A glutamate on one of the target's strands is the most distinctive residue of this site, reached by two of the binder's loops at once. The target is a bacterial molybdopterin synthase sulfur carrier subunit, and the binder is a nanobody. All structures and outcomes here are computed, so experiments could show different effects on binding.

Target sequence: MTTHGGMLTVRLVLFAQYRELLGDRERSVEVSEGTTPRALLARLSAGNSRLEALQAVVRFLVNSEFVSGEEPLQEGDELAFVPPVAGG

Starting nanobody: QVQLVESGGGLVQAGDSLRLSCAASGRSLSNYLMGWFRQAPGKERERVASINWSRGRTDYADSVKGRFTISRDNAKRTLYLQMNTLKPEDTAVYYCAAMSILHGSYWGQGTQVTVSS

Computed backbone of the complex, before any changes:
Amino acid sequence: MTTHGGMLTVRLVLFAQYRELLGDRERSVEVSEGTTPRALLARLSAGNSRLEALQAVVRFLVNSEFVSGEEPLQEGDELAFVPPVAGG
Amino acid sequence: QVQLVESGGGLVQAGDSLRLSCAASGRSLSNYLMGWFRQAPGKERERVASINWSRGRTDYADSVKGRFTISRDNAKRTLYLQMNTLKPEDTAVYYCAAMSILHGSYWGQGTQVTVSS
């Protein structure tokens, strides 16, 4: 395992409004074991009313698969926050 | 990059079984959704089955549920499709695909499966 102390590295892809509000199109993020996509988004959205509003409509992609956002992330996962648009 | 090579296609009779293999080389598959797709003459390519490589979670098209099984072998970097109770309607070129948000999609050249009645 390339992580230390129960930390995982996840590749975050930031889409449209998420990119504009949070930074670059892509970044690596360290999260603790057990962190879910929804929990990570909540952490990143804290204190930003536009991001908080988006949480109600977000979909999650993990490794190109749409997921509920309630399953823990794993080392090396690719995660995207996707506003609801035309389905995949 | 990921390179994919399918094998195992052939001519079989209705009711027979066939196992397709897809050998993957190149970068790690840990963050890929892998799948089998098929395209019959005059029809659009359709998804048959998919597997999340790291998690093992699978999904199937309704037309093949209960008859086909997707699986993978991490050590061999190989994706499989076990096709049981084959029907003439399963006749198609079968393609292996690997899909990543960051690195895009990669496709094999396809392997022909022909099911005679």
């Amino acid at each position: 395992m390339t992580t230390h102390g129960g930390m995982l590295t996840v590749r975050l892809v930031l889409f449209a409004q998420y990119r504009e509000l949070l930074g670059d199109r892509e970044r690596s993020v360290e999260v603790s074991e057990g962190t879910t996509p929804r929990a990570l988004l909540a952490r990143l959205s804290a204190g930003n009313s536009r991001l908080e509003a988006l949480q109600a409509v977000v979909r999650f992609l993990v490794n190109s698969e749409f997921v509920s956002g309630e399953e823990p992330l794993q080392e090396g996962d690719e995660l995207a926050f996707v506003p609801p648009v035309a389905g995949g | 990059q990921v390179q994919l090579v399918e094998s195992g296609g052939g001519l079989v009779q209705a009711g027979d079984s066939l196992r397709l293999s897809c050998a993957a080389s190149g970068r790690s598959l840990s963050n890929y959704l892998m799948g089998w797709f098929r395209q019959a003459p005059g029809k659009e390519r359709e998804r048959v089955a998919s597997i999340n490589w790291s998690r093992g979670r699978t999904d199937y098209a309704d037309s093949v549920k209960g008859r086909f099984t997707i699986s993978r072998d991490n050590a061999k970097r190989t994706l499989y499709l076990q096709m049981n109770t084959l029907k003439p309607e399963d006749t198609a070129v079968y393609y292996c695909a690997a899909m990543s948000i960051l690195h895009g999609s990669y496709w094999g050249q396809g392997t022909q499966v022909t099911v005679s009645s």

Numbering runs sequentially along each chain, not by an antibody scheme. The glutamate is target Glu78, contacted by the binder's CDR1 and CDR3. CDR3 also covers a hydrophobic patch formed by target Val13, Leu61 and Ala80, while CDR2 faces the acidic loop residues Glu65, Glu71 and Asp77. Every mutant is built on, and compared with, the best design so far.

## Mutant 1

The leucine 33 to histidine variant is predicted to be a weaker binder than the starting design. In CDR1, Leu33 rests against target Ser64, and histidine keeps that contact while also reaching Glu65. The contacts do not explain the decline, and the mutation is dropped.

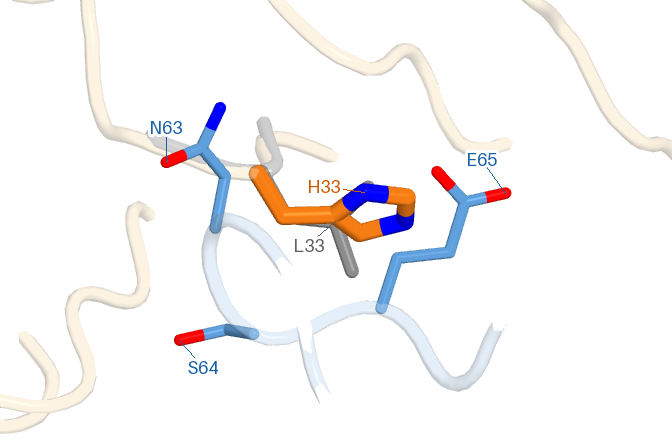
Leucine 33 to histidine near target Asn63, Ser64 and Glu65, with the old side chain gray, the new one orange and target residues blue. Throughout, dashed lines are the polar contacts of just the one model drawn; the text goes by what most predictions agree on, which may be fewer bonds.

## Mutant 2

Mutating asparagine 31 to leucine and arginine 57 to lysine is expected to leave the nanobody far less able to bind. Asn31 hydrogen-bonds to target Glu78, and Arg57 in CDR2 forms salt bridges with Glu65 and Glu71. Leucine has no polar side-chain group, and lysine keeps the charge but may span the carboxylates less well. The mutant has no reliable modelled pose, and either mutation could be responsible.

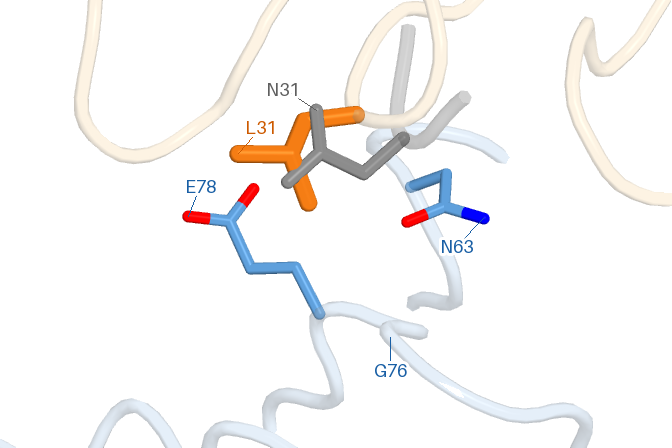
Asparagine 31 to leucine, beside target Asn63, Gly76 and Glu78.

## Mutant 3

Changing serine 100 to arginine and isoleucine 101 to asparagine greatly hurts predicted binding. In CDR3, Ser100 hydrogen-bonds to target Ser64 and Glu78, while Ile101 lies on Val13, Leu61 and Ala80. The mutant cannot be placed with confidence. A polar amide on that hydrophobic patch is a plausible cause, as is the bulk of arginine.

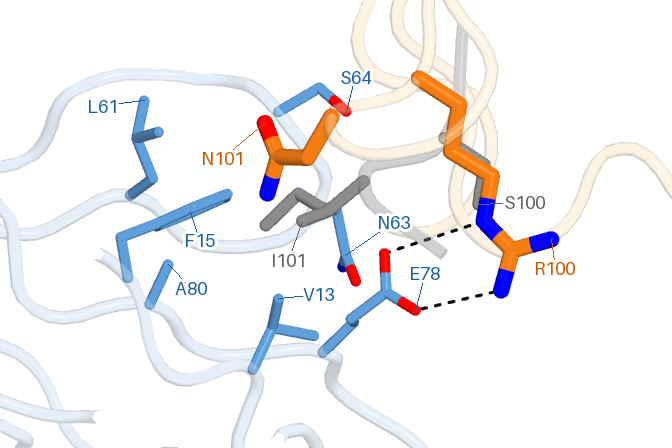
Serine 100 to arginine and isoleucine 101 to asparagine, with target Val13, Leu61, Ser64, Glu78 and Ala80.

## Mutant 4

When introduced together, leucine 33 to isoleucine and arginine 55 to leucine severely impair predicted binding. Arg55 in CDR2 pairs with target Glu71 and Asp77, hydrogen-bonds to the Pro72 backbone and lies against Gln74. Leucine can supply none of those polar interactions, and isoleucine alters the shape presented to Ser64. No dependable pose emerges to show which matters more.

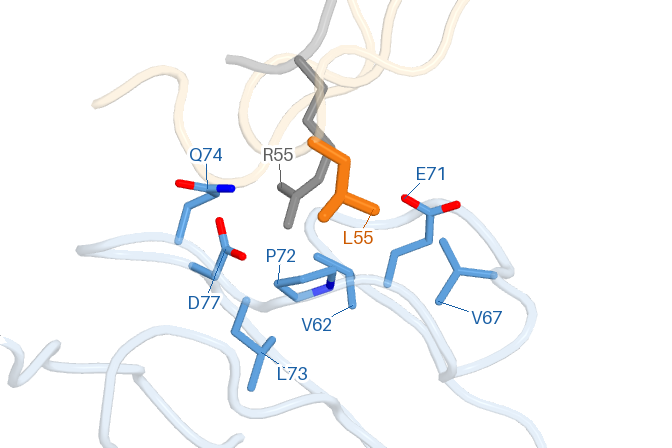
Arginine 55 to leucine, near target Glu71, Pro72, Gln74 and Asp77.

## Mutant 5

The variant with arginine 57 to aspartate and leucine 102 to arginine is predicted to be a much weaker binder. Aspartate puts a negative charge where Arg57 bridged target Glu65 and Glu71. Arginine puts a positive one where Leu102, in CDR3, packed against Arg11, Val13, Glu26 and Glu78. The pose is uncertain, but repulsion at either position could contribute.

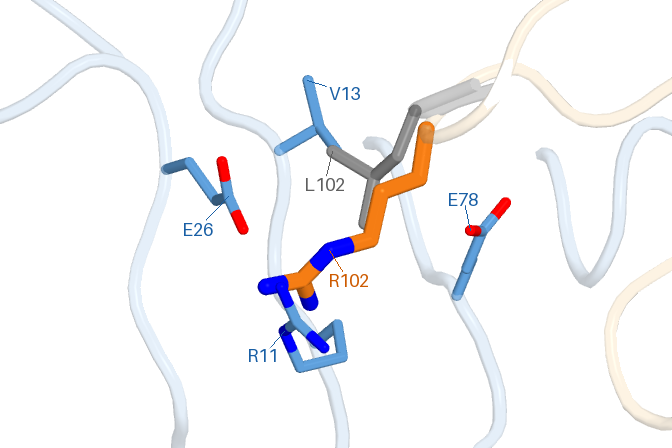
Leucine 102 to arginine, laid onto the earlier design's pose beside target Arg11, Val13, Glu26 and Glu78.

## Mutant 6

Mutating asparagine 31 to glutamine and arginine 55 to tyrosine is expected to leave the nanobody less able to bind. Glutamine lengthens the amide side chain that met target Glu78, and tyrosine removes the charge that paired with Glu71 and Asp77. The lost charge is a reasonable suspect, although the mutations are not separated and the new contacts cannot be established.

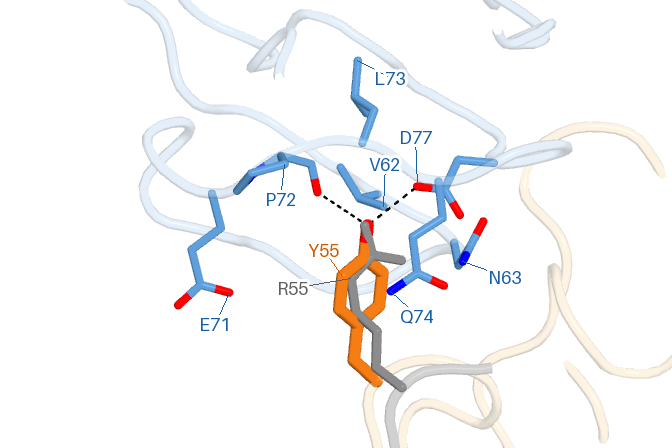
Arginine 55 to tyrosine, among target Glu71, Pro72, Gln74 and Asp77.

## Mutant 7

Changing asparagine 31 to valine and isoleucine 101 to leucine helps predicted binding. Val31 still touches target Glu78 but gives up the hydrogen bond. Leu101 stays on Val13 and Leu61, trades Ala80 for Leu79, and keeps the backbone hydrogen bonds to Ser64 and Glu78. Binder His103 gains a hydrogen bond to Glu78 as Ser100 loses its own. Leucine may fit the patch better, but neither mutation can be credited alone. Both are carried forward.

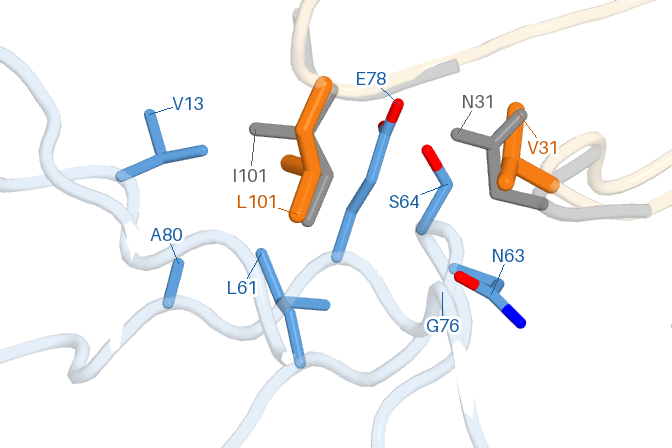
Asparagine 31 to valine and isoleucine 101 to leucine, with target Val13, Leu61, Asn63, Ser64 and Glu78.

## Mutant 8

Introduced together, methionine 99 to tyrosine and serine 100 to histidine strongly impair predicted binding. In CDR3, Tyr99 leans on target Ser64 but lacks the backbone hydrogen bond that Met99 made to it. His100 hydrogen-bonds to Glu78, which Ser100 only grazed. Binder residues 31, 52 and 54 gain hydrogen bonds to Asn63 or Ser64, but Leu33 leaves Glu65, and Leu101 loses its packing and backbone bond with Glu78. The rings appear to displace CDR3 at a cost the new bonds do not repay.

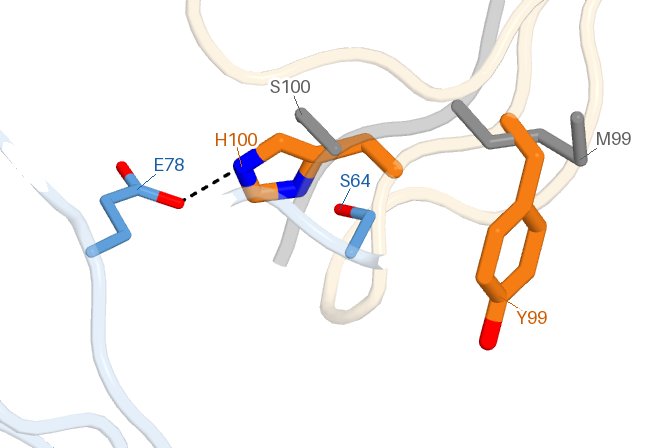
Methionine 99 to tyrosine and serine 100 to histidine, beside target Ser64 and Glu78.

## Mutant 9

The variant with arginine 55 to tyrosine and leucine 101 to serine is predicted to bind far more weakly than the best design so far. Tyrosine cannot replace the salt bridge to target Asp77, and serine is small and polar where leucine covered Val13 and Leu61. Both losses may count, though no trustworthy pose is obtained.

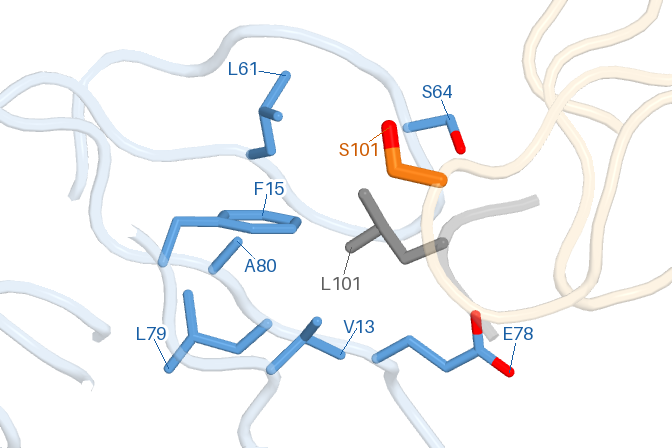
Leucine 101 to serine, laid onto the earlier design's pose near target Val13, Leu61, Leu79 and Ala80.

## Mutant 10

The asparagine 52 to histidine variant is expected to be much less able to bind the target. Asn52, in CDR2, sits against target Glu65 and hydrogen-bonds to it. Histidine can also donate a hydrogen bond, yet the mutant finds no convincing pose, which suggests that the compact shape of asparagine matters.

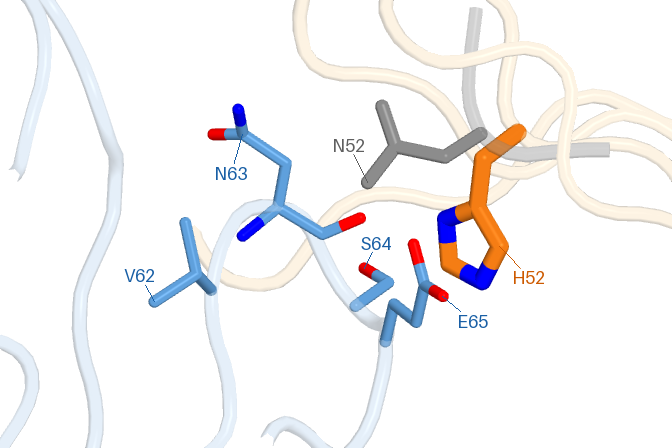
Asparagine 52 to histidine, next to target Asn63, Ser64 and Glu65.

## Mutant 11

Changing asparagine 52 to arginine and serine 100 to threonine sharply hurts predicted binding. Arginine might seem a natural partner for target Glu65, but it is much longer than the asparagine bonded there. Threonine adds a methyl group where serine lightly touched Ser64 and Glu78. The pose is unresolved; crowding at position 52 would agree with the histidine result, although threonine may contribute.

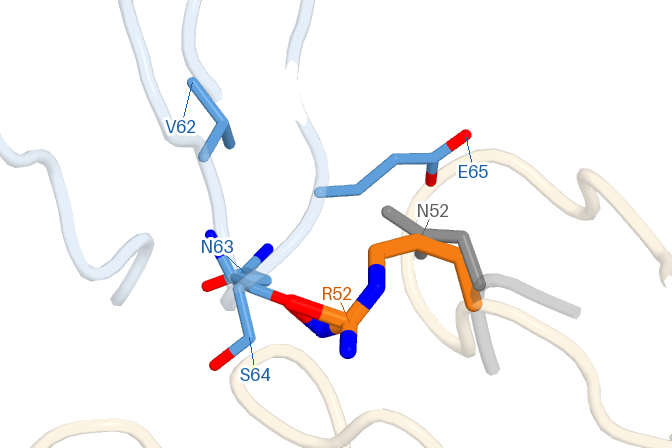
Asparagine 52 to arginine, next to target Asn63, Ser64 and Glu65.

## Mutant 12

On its own, leucine 33 to valine greatly impairs predicted binding. Leu33 contacts target Ser64 and Glu65 in the best design so far, whereas the valine mutant cannot be positioned reliably. Since histidine and the isoleucine-containing mutant also fared worse, this position seems to need leucine's particular shape, beyond simple hydrophobicity.

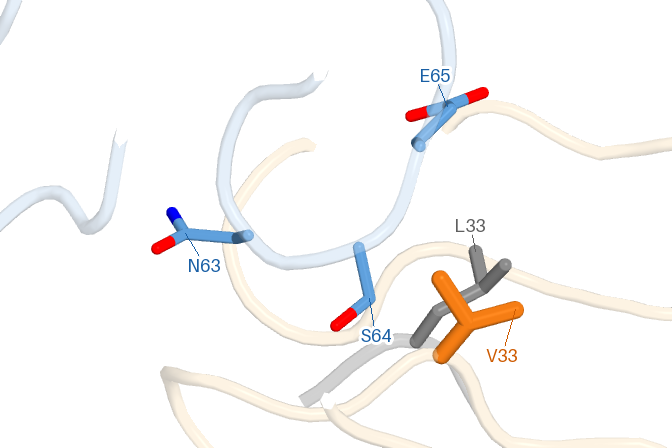
Leucine 33 to valine, facing target Asn63, Ser64 and Glu65.

## Mutant 13

The arginine 57 to tyrosine variant is predicted to be a far weaker binder. A neutral ring cannot form the salt bridges that Arg57 makes with target Glu65 and Glu71, and the modelled complex becomes uncertain. This single mutation supports a need for arginine here, consistent with the double mutants carrying lysine or aspartate.

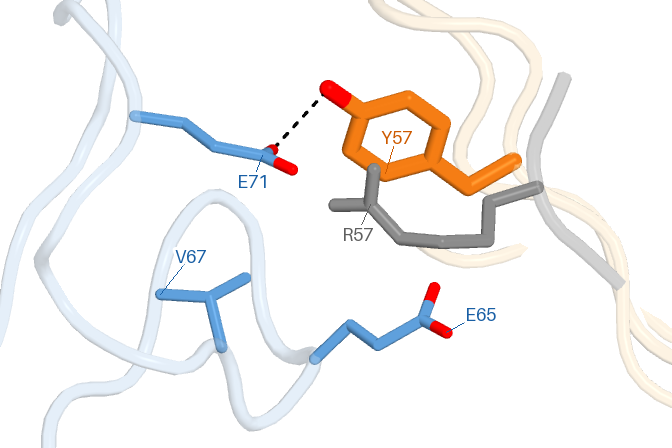
Arginine 57 to tyrosine, near target Glu65, Val67 and Glu71.

## Mutant 14

Leucine 102 to phenylalanine is expected to leave the nanobody far less able to bind. Leu102 fits among target Arg11, Val13, Glu26 and Glu78, with its backbone hydrogen-bonded to Glu78. Phenylalanine is also hydrophobic but yields no secure pose, perhaps because its rigid ring is too large for the space.

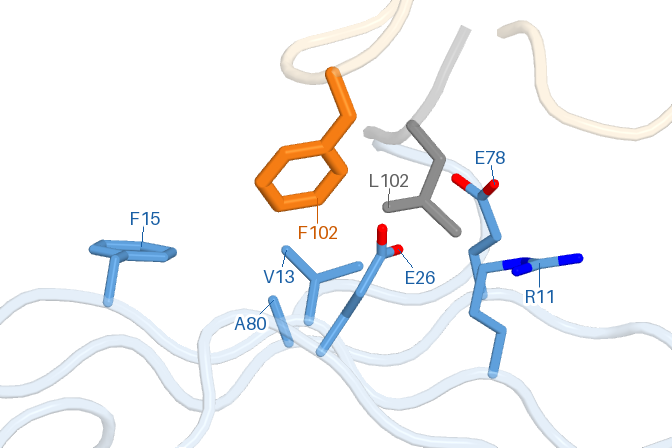
Leucine 102 to phenylalanine, among target Arg11, Val13, Glu26 and Glu78.

## Mutant 15

The methionine 99 to asparagine change helps predicted binding. Asn99 keeps the backbone hydrogen bond to target Ser64 and adds one from its side chain, so a short amide appears to suit this polar loop. Elsewhere, binder Ser54 gains a hydrogen bond to Asn63, and Ser100 takes back the bond to Glu78 from His103. The mutation is carried forward.

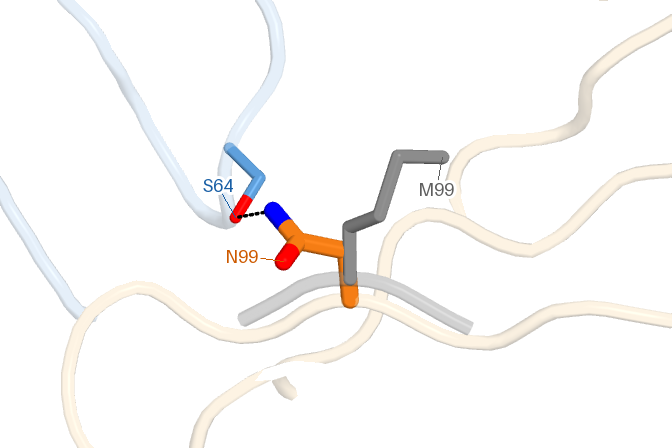
Methionine 99 to asparagine, beside target Ser64.

## Mutant 16

When introduced together, tyrosine 32 to phenylalanine and serine 100 to aspartate severely impair predicted binding. Tyr32, in CDR1, only brushes target Asn63, while Ser100 hydrogen-bonds to Glu78. The mutant's placement is unreliable, but a carboxylate beside Glu78 should be repelled, making aspartate the likelier cause.

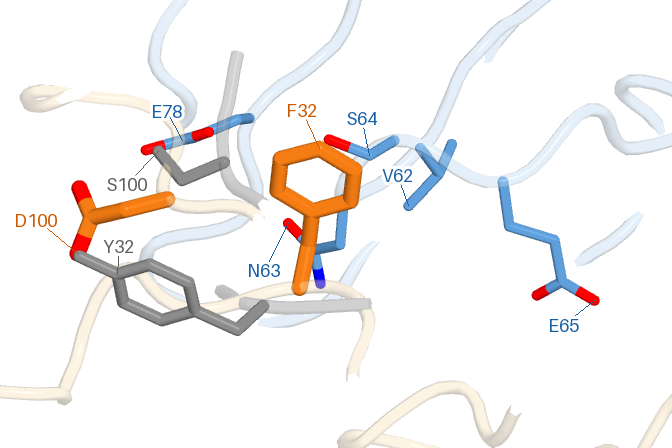
Tyrosine 32 to phenylalanine and serine 100 to aspartate, laid onto the earlier design's pose near target Asn63, Ser64 and Glu78.

## Mutant 17

The variant with serine 30 to phenylalanine and tyrosine 32 to phenylalanine is predicted to be a stronger binder than the best design so far. In CDR1, Ser30 scarcely reached target Asn63, whereas Phe30 lies on Gly76, whose lack of a side chain lets a ring approach the backbone. Phe32 remains marginal, and binder Val31 gains contact with Asn63. The added packing may explain the gain, although Phe30 is not tested alone. Tolerance of Phe32 here also points toward aspartate as the problem in the previous mutant. Both mutations are carried forward.

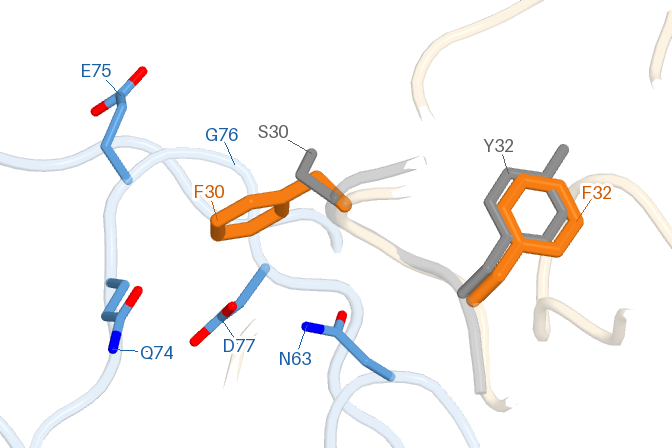
Serine 30 to phenylalanine and tyrosine 32 to phenylalanine, with target Asn63, Gln74 and Gly76.

## Mutant 18

Mutating serine 100 to alanine and leucine 102 to aspartate is expected to leave the nanobody much less able to bind. Alanine lacks the hydroxyl that bonds to target Glu78. Aspartate replaces the nonpolar contact with Val13 by a negative charge near Glu26 and Glu78, which nearby Arg11 may not offset. No credible pose is found, and the two effects cannot be separated.

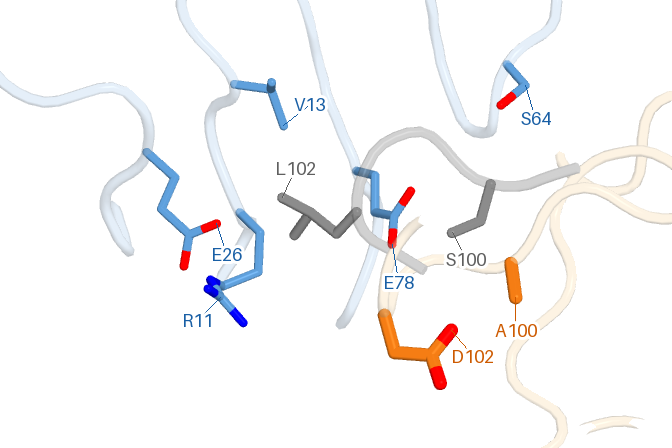
Serine 100 to alanine and leucine 102 to aspartate, laid onto the earlier design's pose with target Arg11, Val13, Glu26 and Glu78.

## Mutant 19

Changing serine 54 to histidine and asparagine 99 to glutamine greatly hurts predicted binding. In CDR2, His54 hydrogen-bonds to target Gln74 in place of Asn63. Gln99 retains the backbone bond to Ser64, but its longer side chain merely touches that residue, and binder Asn52 no longer packs against Glu65. Either enlargement may loosen the fit to the Asn63 to Glu65 stretch.

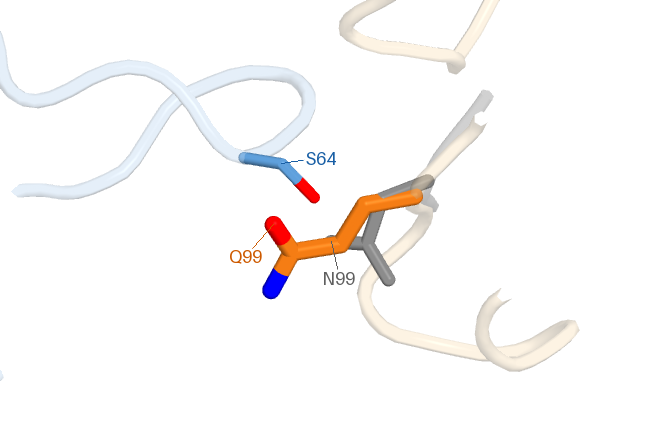
Asparagine 99 to glutamine, beside target Ser64.

## The final design and the target's preferences

The best design overall is mutant 17, which combines Phe30, Val31, Phe32, Asn99 and Leu101. It is predicted to bind far better than the starting nanobody, with a confidently modelled interface.

Final nanobody: QVQLVESGGGLVQAGDSLRLSCAASGRSLFVFLMGWFRQAPGKERERVASINWSRGRTDYADSVKGRFTISRDNAKRTLYLQMNTLKPEDTAVYYCAANSLLHGSYWGQGTQVTVSS

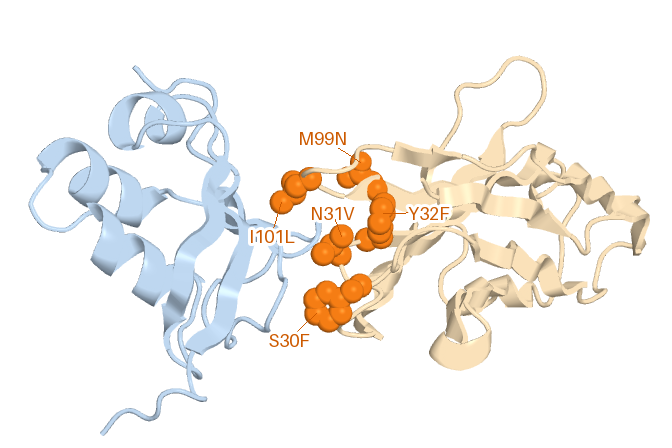
The whole final complex, with the target pale blue, the binder pale orange and side chains that differ from the start as orange spheres.

The predictions favor a CDR3 held by backbone hydrogen bonds to target Ser64 and Glu78. Binder positions 99 and 100 suit short polar side chains, asparagine and serine. Positions 101 and 102 suit leucines, the first on target Val13, Leu61, Leu79 and Ala80, the second among Arg11, Val13, Glu26 and Glu78.

In CDR2, they favor Arg55 toward target Asp77 and Arg57 toward Glu65 and Glu71, with compact Asn52 and Ser54 bonding to Glu65 and Asn63. In CDR1, they favor Leu33 against Ser64 and accommodate nonpolar residues at positions 30 to 32, including a ring over Gly76.

The single mutants argue against changing Leu33 or placing rings at positions 52, 57 and 102. The double mutants suggest, less directly, avoiding the loss of Arg55, acidic residues facing the target's carboxylates, polar or charged residues at 101 and 102, and larger side chains at 54, 99 and 100.